# Editing a minibinder against a DUF2188 domain-containing protein

The target is a DUF2188 domain-containing protein from Bacilli.

Target sequence: MADQRQNHNDREDYFEERAGTDNARYHAVPHDEGGWAVKKEGEDRPVFTTNSKSEAADEAKKRAEEAGTMAILHNEHGRIEDQLNYQDK

Starting binder: SKYDDPEAFRLMMKIRDAVEELLESGNEEALEKIIKLAIEKLPTEENVNAIISVVGMSSKLDKELLEKIAKALKKKGFEESAKEVEKLIEKKS

Predicted structure:
């Protein structure tokens, strides 16, 4: 039963379209007890944890570059400080 | 722990995507609504700060909208986020 192809104006799930795919972005974010984590969009658990902000940033960039997606780097207050786009690589 | 909440992260990212899209389209009415949703629904100020930083990347936002956002942040007790929005308001001289 796959003949109900419709134009849909539903755009609330743009995140869901990339989550768990090669287009999923990687975030370096604050984590418990002053630590840091790398989170892949669509994953429930961090893919990497560390006590070092710079190590988390480097790991997020490495994974994003390998996947051909974006690294999104947050500061200790949660603000996005940098975004690196590897999608043309 | 507040950093280990996958539902909060998913909601933050969905809101971030919507904010980016609305900034590009210039739909300020919808933008106000979605940002107020973020303030009400995201469990941490850090999550809201991520959304505010996306707003801060745009130079196109109306000063009146930013004032409404700052007021909502203060009412919620999100002082760090409110300070960031106030900086954006000051730059629109």
């Amino acid at each position: 039963m796959a003949d109900q192809r419709q134009n849909h104006n539903d755009r609330e799930d743009y995140f869901e379209e990339r989550a768990g795919t090669d287009n999923a972005r990687y975030h370096a974010v604050p984590h418990d007890e002053g630590g840091w984590a790398v989170k892949k969009e669509g994953e429930d658990r961090p893919v990497f944890t560390t006590n070092s902000k710079s190590e988390a940033a480097d790991e997020a960039k490495k994974r994003a570059e390998e996947a051909g997606t974006m690294a999104i780097l947050h500061n200790e207050h949660g603000r996005i400080e940098d975004q690196l786009n590897y999608q043309d690589k | 722990s507040k950093y280990d909440d996958p539902e909060a992260f998913r909601l933050m990212m969905k809101i971030r995507d919507a904010v980016e899209e609305l900034l590009e389209s210039g739909n300020e009415e919808a933008l106000e609504k979605i940002i107020k949703l973020a303030i009400e629904k995201l469990p941490t100020e850090e999550n809201v700060n991520a959304i505010i930083s996306v707003v801060g990347m745009s130079s196109k936002l109306d000063k009146e909208l930013l004032e409404k956002i700052a007021k909502a942040l203060k009412k919620k007790g999100f002082e760090e986020s409110a300070k960031e929005v106030e900086k954006l308001i000051e730059k629109k001289s």

All structures and binding outcomes here are computed predictions, and none comes from an experiment.

## R16F

The starting binder is the first template, the design that a mutant is built on and compared with. What does R16F in its helix 1 do?

Result: Predicted affinity decreases. Binder R16 lies against target I72 and I80 and hydrogen-bonds to Q83. Phenylalanine removes a positive charge near target R25 but cannot make that bond, which may matter more. The mutant cannot be placed reliably on the target.

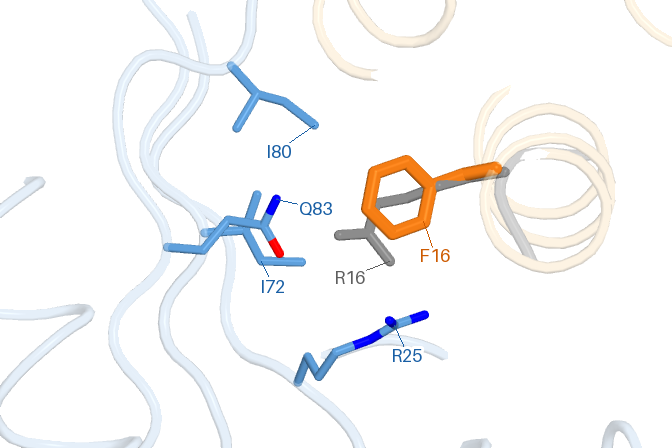
R16F, with the old side chain in gray, the new one in orange, and target R25, I72, I80 and Q83 in blue. In every panel, a dashed line is a polar contact in that particular model; a bond that most other predictions lack is treated as absent in the text.

## R16M, A50L and M57F

How does R16M fare alongside A50L and M57F in helix 3?

Result: The mutant ranks far lower, and its binding mode is uncertain. Methionine gives up the hydrogen bond to target Q83, and leucine may crowd the spot where binder A50 bonds backbone to backbone with target G78. M57F also alters a contact with target I80, so no single cause stands out.

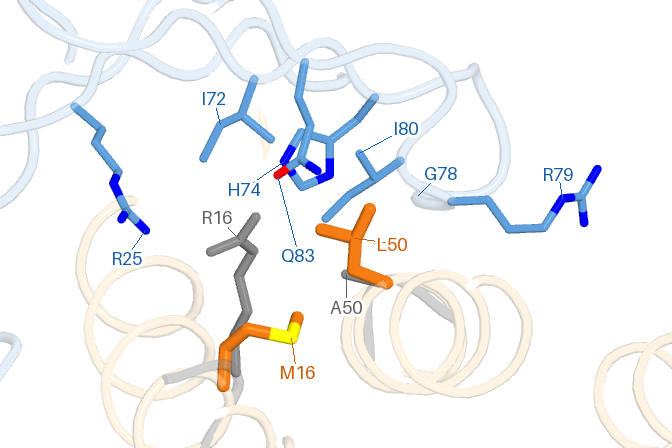
R16M and A50L, overlaid on the template's pose, near target G78, I80 and Q83.

## M13E, E21P and E46D

What follows from M13E and E21P in helix 1, plus E46D in helix 3?

Result: A much weaker binder is expected, with no dependable model of the complex. Glutamate puts charge where binder M13 meets target F15, H27 and the acidic E41. Proline may disrupt helix 1, and the shorter aspartate may not reach target H77 and G78.

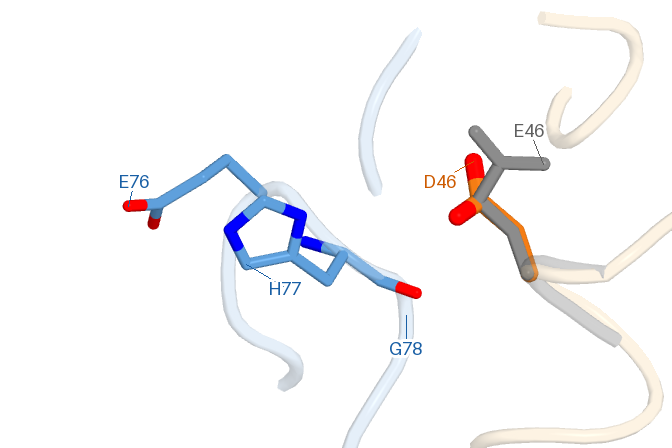
E46D, overlaid on the template's pose, beside target E76, H77 and G78.

## D17K, E80I and E84K

What if helix 1 takes D17K while helix 5 takes E80I and E84K?

Result: Predicted affinity decreases sharply. Binder D17 forms salt bridges with target R18 and R25, and binder E84 with target R79, which binder E80 only grazes. Lysines would probably repel these arginines, though the mutant's own contacts are unresolved.

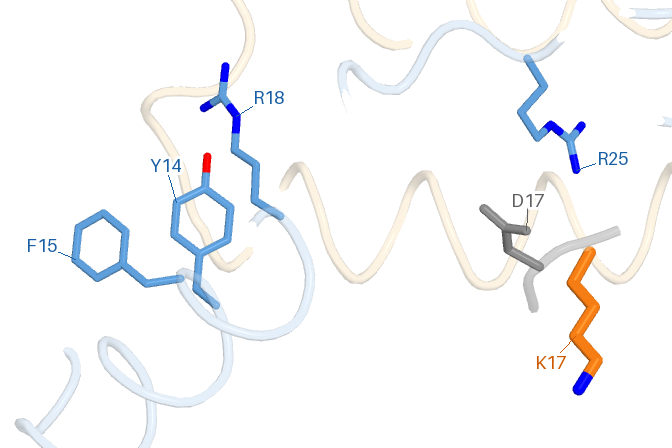
D17K among target Y14, F15, R18 and R25.

## P6H, M13Y and E80D

How do P6H and M13Y in helix 1 combine with E80D?

Result: This is a far poorer predicted binder, without a clear placement. In the template, P6 touches target D44, and M13 fits against target F15 and H27. A rigid tyrosine may be too bulky there, but the other edits could share responsibility.

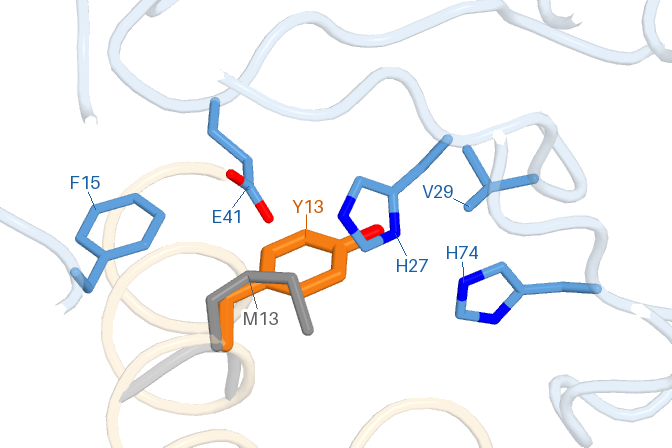
M13Y, overlaid on the template's pose, near target F15, H27 and E41.

## R16Y, E20M and E46M

What happens with R16Y and E20M in helix 1 and E46M in helix 3?

Result: Predicted affinity increases greatly, and this mutant becomes the template. Binder Y16 keeps the contact with target I80 and the hydrogen bond to Q83 without placing a like charge near R25. Binder M46 retains target H77 and G78 and adds P30, while binder M20 makes no lasting contact.

Elsewhere, binder Y3 gains a hydrogen bond to target H74, and binder D17 loses its bridge to target R18. Less repulsion and more nonpolar packing plausibly help, but the edits are not tested separately.

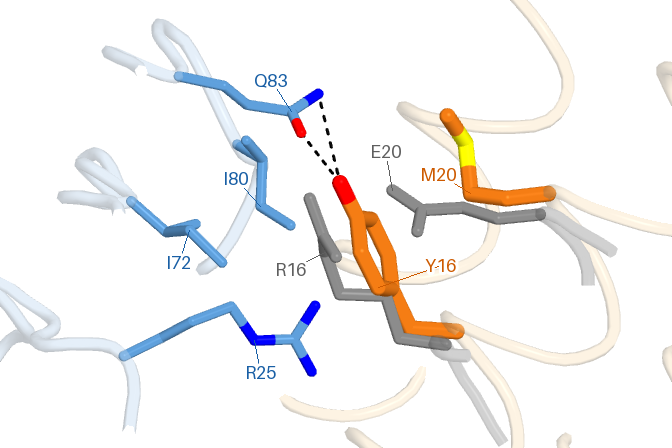
R16Y and E20M with target R25, I72, I80 and Q83.

## Y16F

What is the effect of Y16F, which removes only a hydroxyl?

Result: The mutant ranks lower. The ring still rests on target I80, but the hydrogen bond to Q83 disappears, as do binder R10's contacts with target F15 and E16. This suggests that the hydroxyl helps hold helix 1 in position.

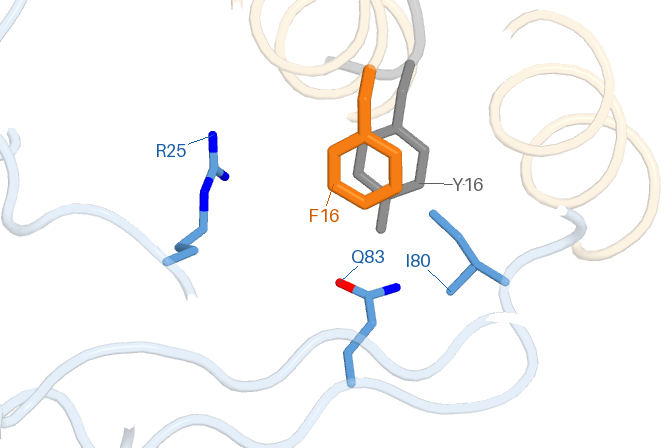
Y16F beside target R25, I80 and Q83.

## R10D, L22Y and E84K

How does the binder respond to R10D and L22Y in helix 1, together with E84K?

Result: It is expected to be a much weaker binder, and no trustworthy pose emerges. Binder R10 lies on target F15 and pairs with E16, which aspartate would likely repel. E84K puts a positive charge near target R79, while binder L22 has no stable target contact to lose.

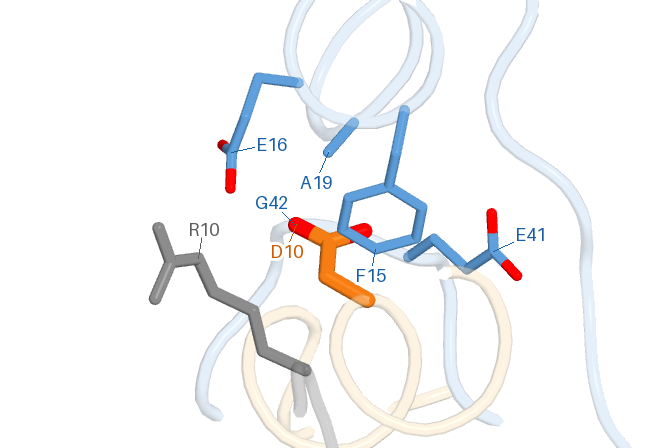
R10D, overlaid on the template's pose, near target F15, E16 and E41.

## F9N

What does F9N in helix 1 do alone?

Result: Predicted affinity decreases steeply. Binder F9 nestles against target H27, V29 and K39. The small, polar asparagine probably cannot replace that aromatic surface, and the mutant has no well-defined position on the target.

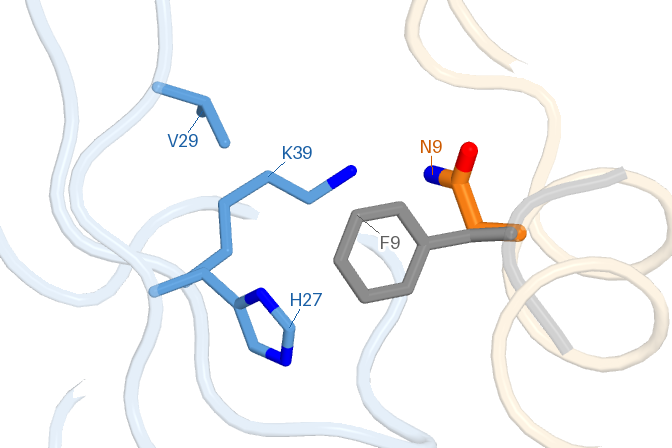
F9N facing target H27, V29 and K39.

## M13E, I35L and M46E

What comes of combining M13E, I35L in helix 2 and the reversal M46E?

Result: The mutant ranks far lower. Binder residue 13 leaves target F15 and H27 for the like-charged E41, and binder residue 46 keeps only target H77. Binder R10 also trades target E16 for D44. Position 35 stays off the interface, so losing the methionines' packing seems the likelier cause.

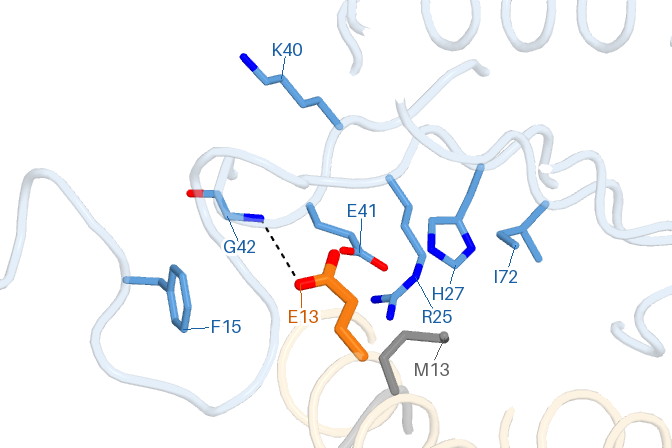
M13E near target F15, H27 and E41.

## I51V

What about I51V, which shortens a side chain in helix 3?

Result: This is a better predicted binder and becomes the template. Neither side chain holds a contact with the target. Binder N49 gains a hydrogen bond to target R79, while binder Y3 loses touch with target G78, so the benefit is presumably indirect.

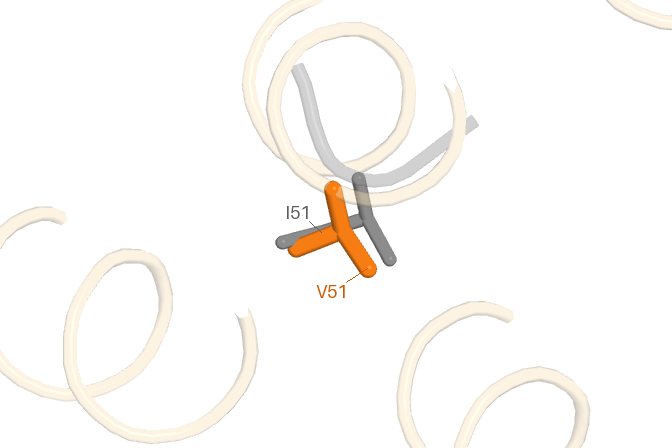
I51V, with no target residue close enough to draw.

## V19A, M57W and L65V

How do V19A in helix 1, M57W in helix 3 and L65V in helix 4 fare together?

Result: Predicted affinity increases, and all three edits pass into the template. Like methionine before it, binder W57 leans on target I80, perhaps covering it more fully. The other two positions are off the interface. Binder F9 meanwhile exchanges target V29 for F15, but the contacts do not clearly explain the gain.

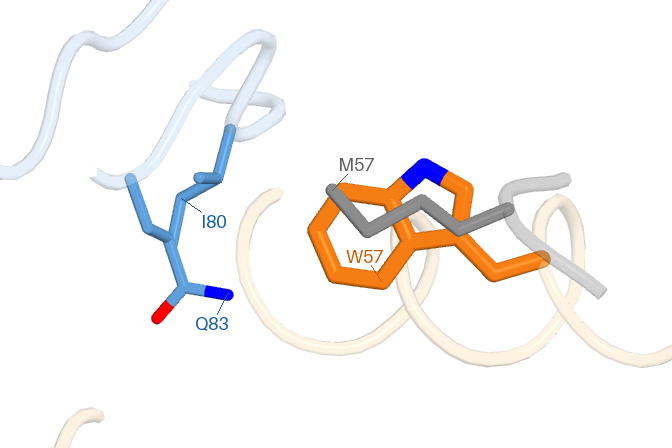
M57W beside target I80 and Q83.

## M12H, M46H and N49E

What happens when M12H in helix 1 joins M46H and N49E in helix 3?

Result: The mutant is a much poorer predicted binder. Binder H46 loses hold of target H77 and G78, and binder E49 lacks asparagine's hydrogen bonds to the target's H77 backbone and R79. Binder H12 only brushes the target. The binder shifts, possibly because its grip on this loop loosens.

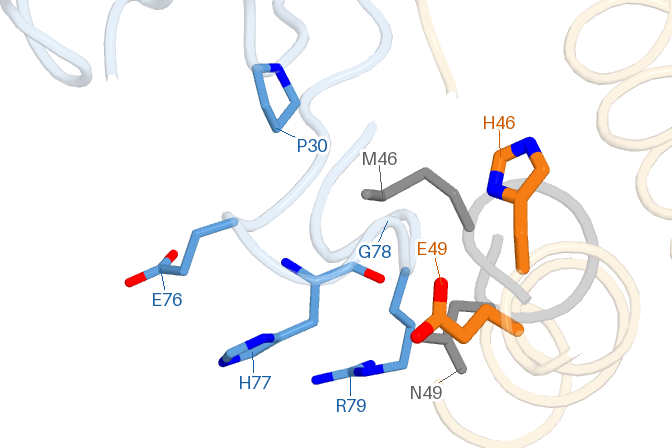
N49E and M46H near target P30, H77, G78 and R79.

## F9W, Y16F and E24K

Where does a mutant with F9W, Y16F and E24K, all in helix 1, rank?

Result: It ranks lower. Binder W9 keeps target H27 and K39 but touches V29 instead of F15, and binder K24 stays clear of the target. The pose moves, and the bond to target Q83 is lost. Y16F already ranks lower alone, so tryptophan's own effect is unclear.

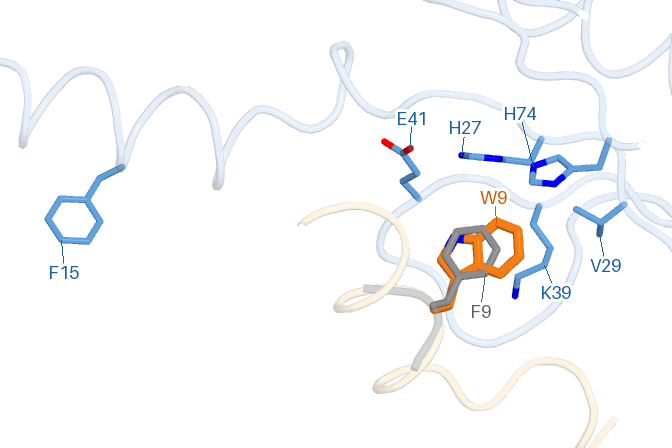
F9W among target F15, H27, V29 and K39.

## K2I, M13E and N49W

What do K2I in the opening loop, M13E and N49W do together?

Result: Predicted affinity decreases greatly, and the new contacts cannot be assigned. Binder K2 touches target P30 in the template. Tryptophan probably disrupts binder N49's hydrogen bonds to target H77 and R79, while M13E again brings charge toward target F15.

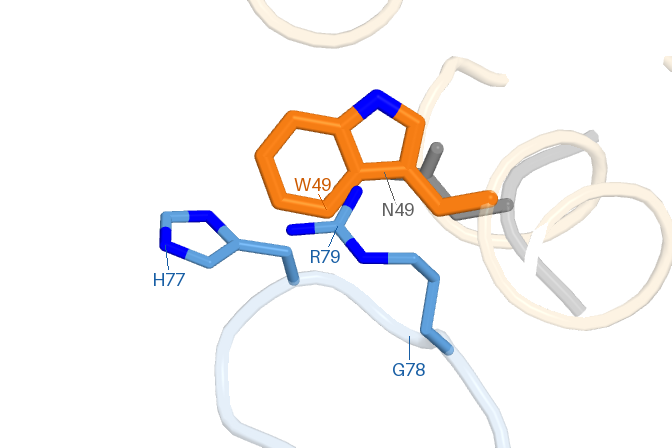
N49W, overlaid on the template's pose, beside target H77, G78 and R79.

## Y16E, A38V and M46E

How does the binder fare with Y16E, A38V in helix 2 and M46E?

Result: A far weaker binder is expected, with no reliable bound arrangement. Glutamates replace the ring on target I80 and the methionine on target H77 and G78, probably sacrificing packing at both sites. Binder A38 lies off the interface.

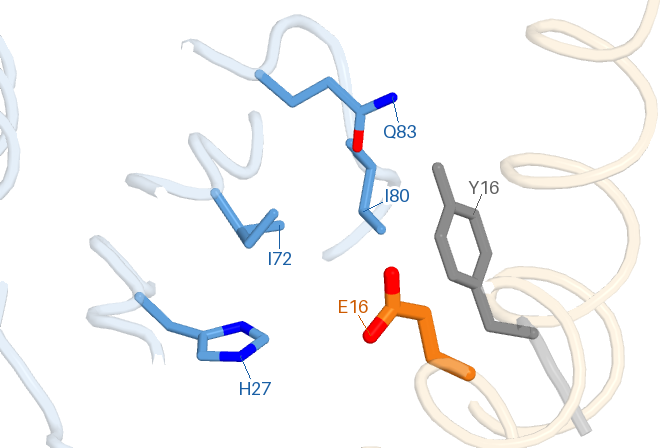
Y16E near target H27, I72, I80 and Q83.

## R16Y, V19A, E20M, E46M, I51V, M57W and L65V

The best design overall carries these edits. It ranks far higher than the starting binder, and its interface is predicted with confidence.

Final binder: SKYDDPEAFRLMMKIYDAAMELLESGNEEALEKIIKLAIEKLPTEMNVNAVISVVGWSSKLDKEVLEKIAKALKKKGFEESAKEVEKLIEKKS

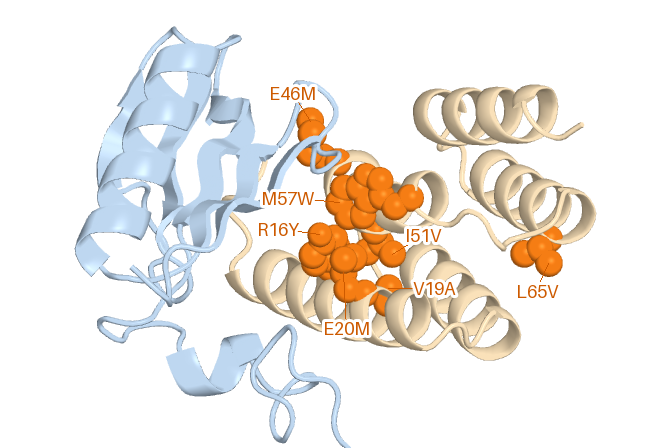
The final complex, with the target in pale blue, the binder in pale orange and the side chains that differ from the start as orange spheres.

## What does this target want from a binder?

On binder helix 1, the predictions favor phenylalanine at 9 and methionine at 13 against target F15 and H27. At 16 they favor tyrosine, which both covers target I80 and hydrogen-bonds to Q83. Complementary charges surround these: binder R10 and K14 pair with target E16, binder D17 with target R25, and binder E21 with target R11.

Binder helix 3 holds the target loop from H77 to I80. The favored set is methionine at 46, hydrogen-bonding asparagine at 49 and serine at 53, a small alanine at 50 and a large nonpolar residue at 57, with valine at 51 off the interface.

The predictions disfavor asparagine at binder position 9 and phenylalanine at 16. On the less certain evidence of combined edits, they also argue against glutamate at 13, 16 or 46, replacing N49, and reversing the charges at 10, 17 or 84.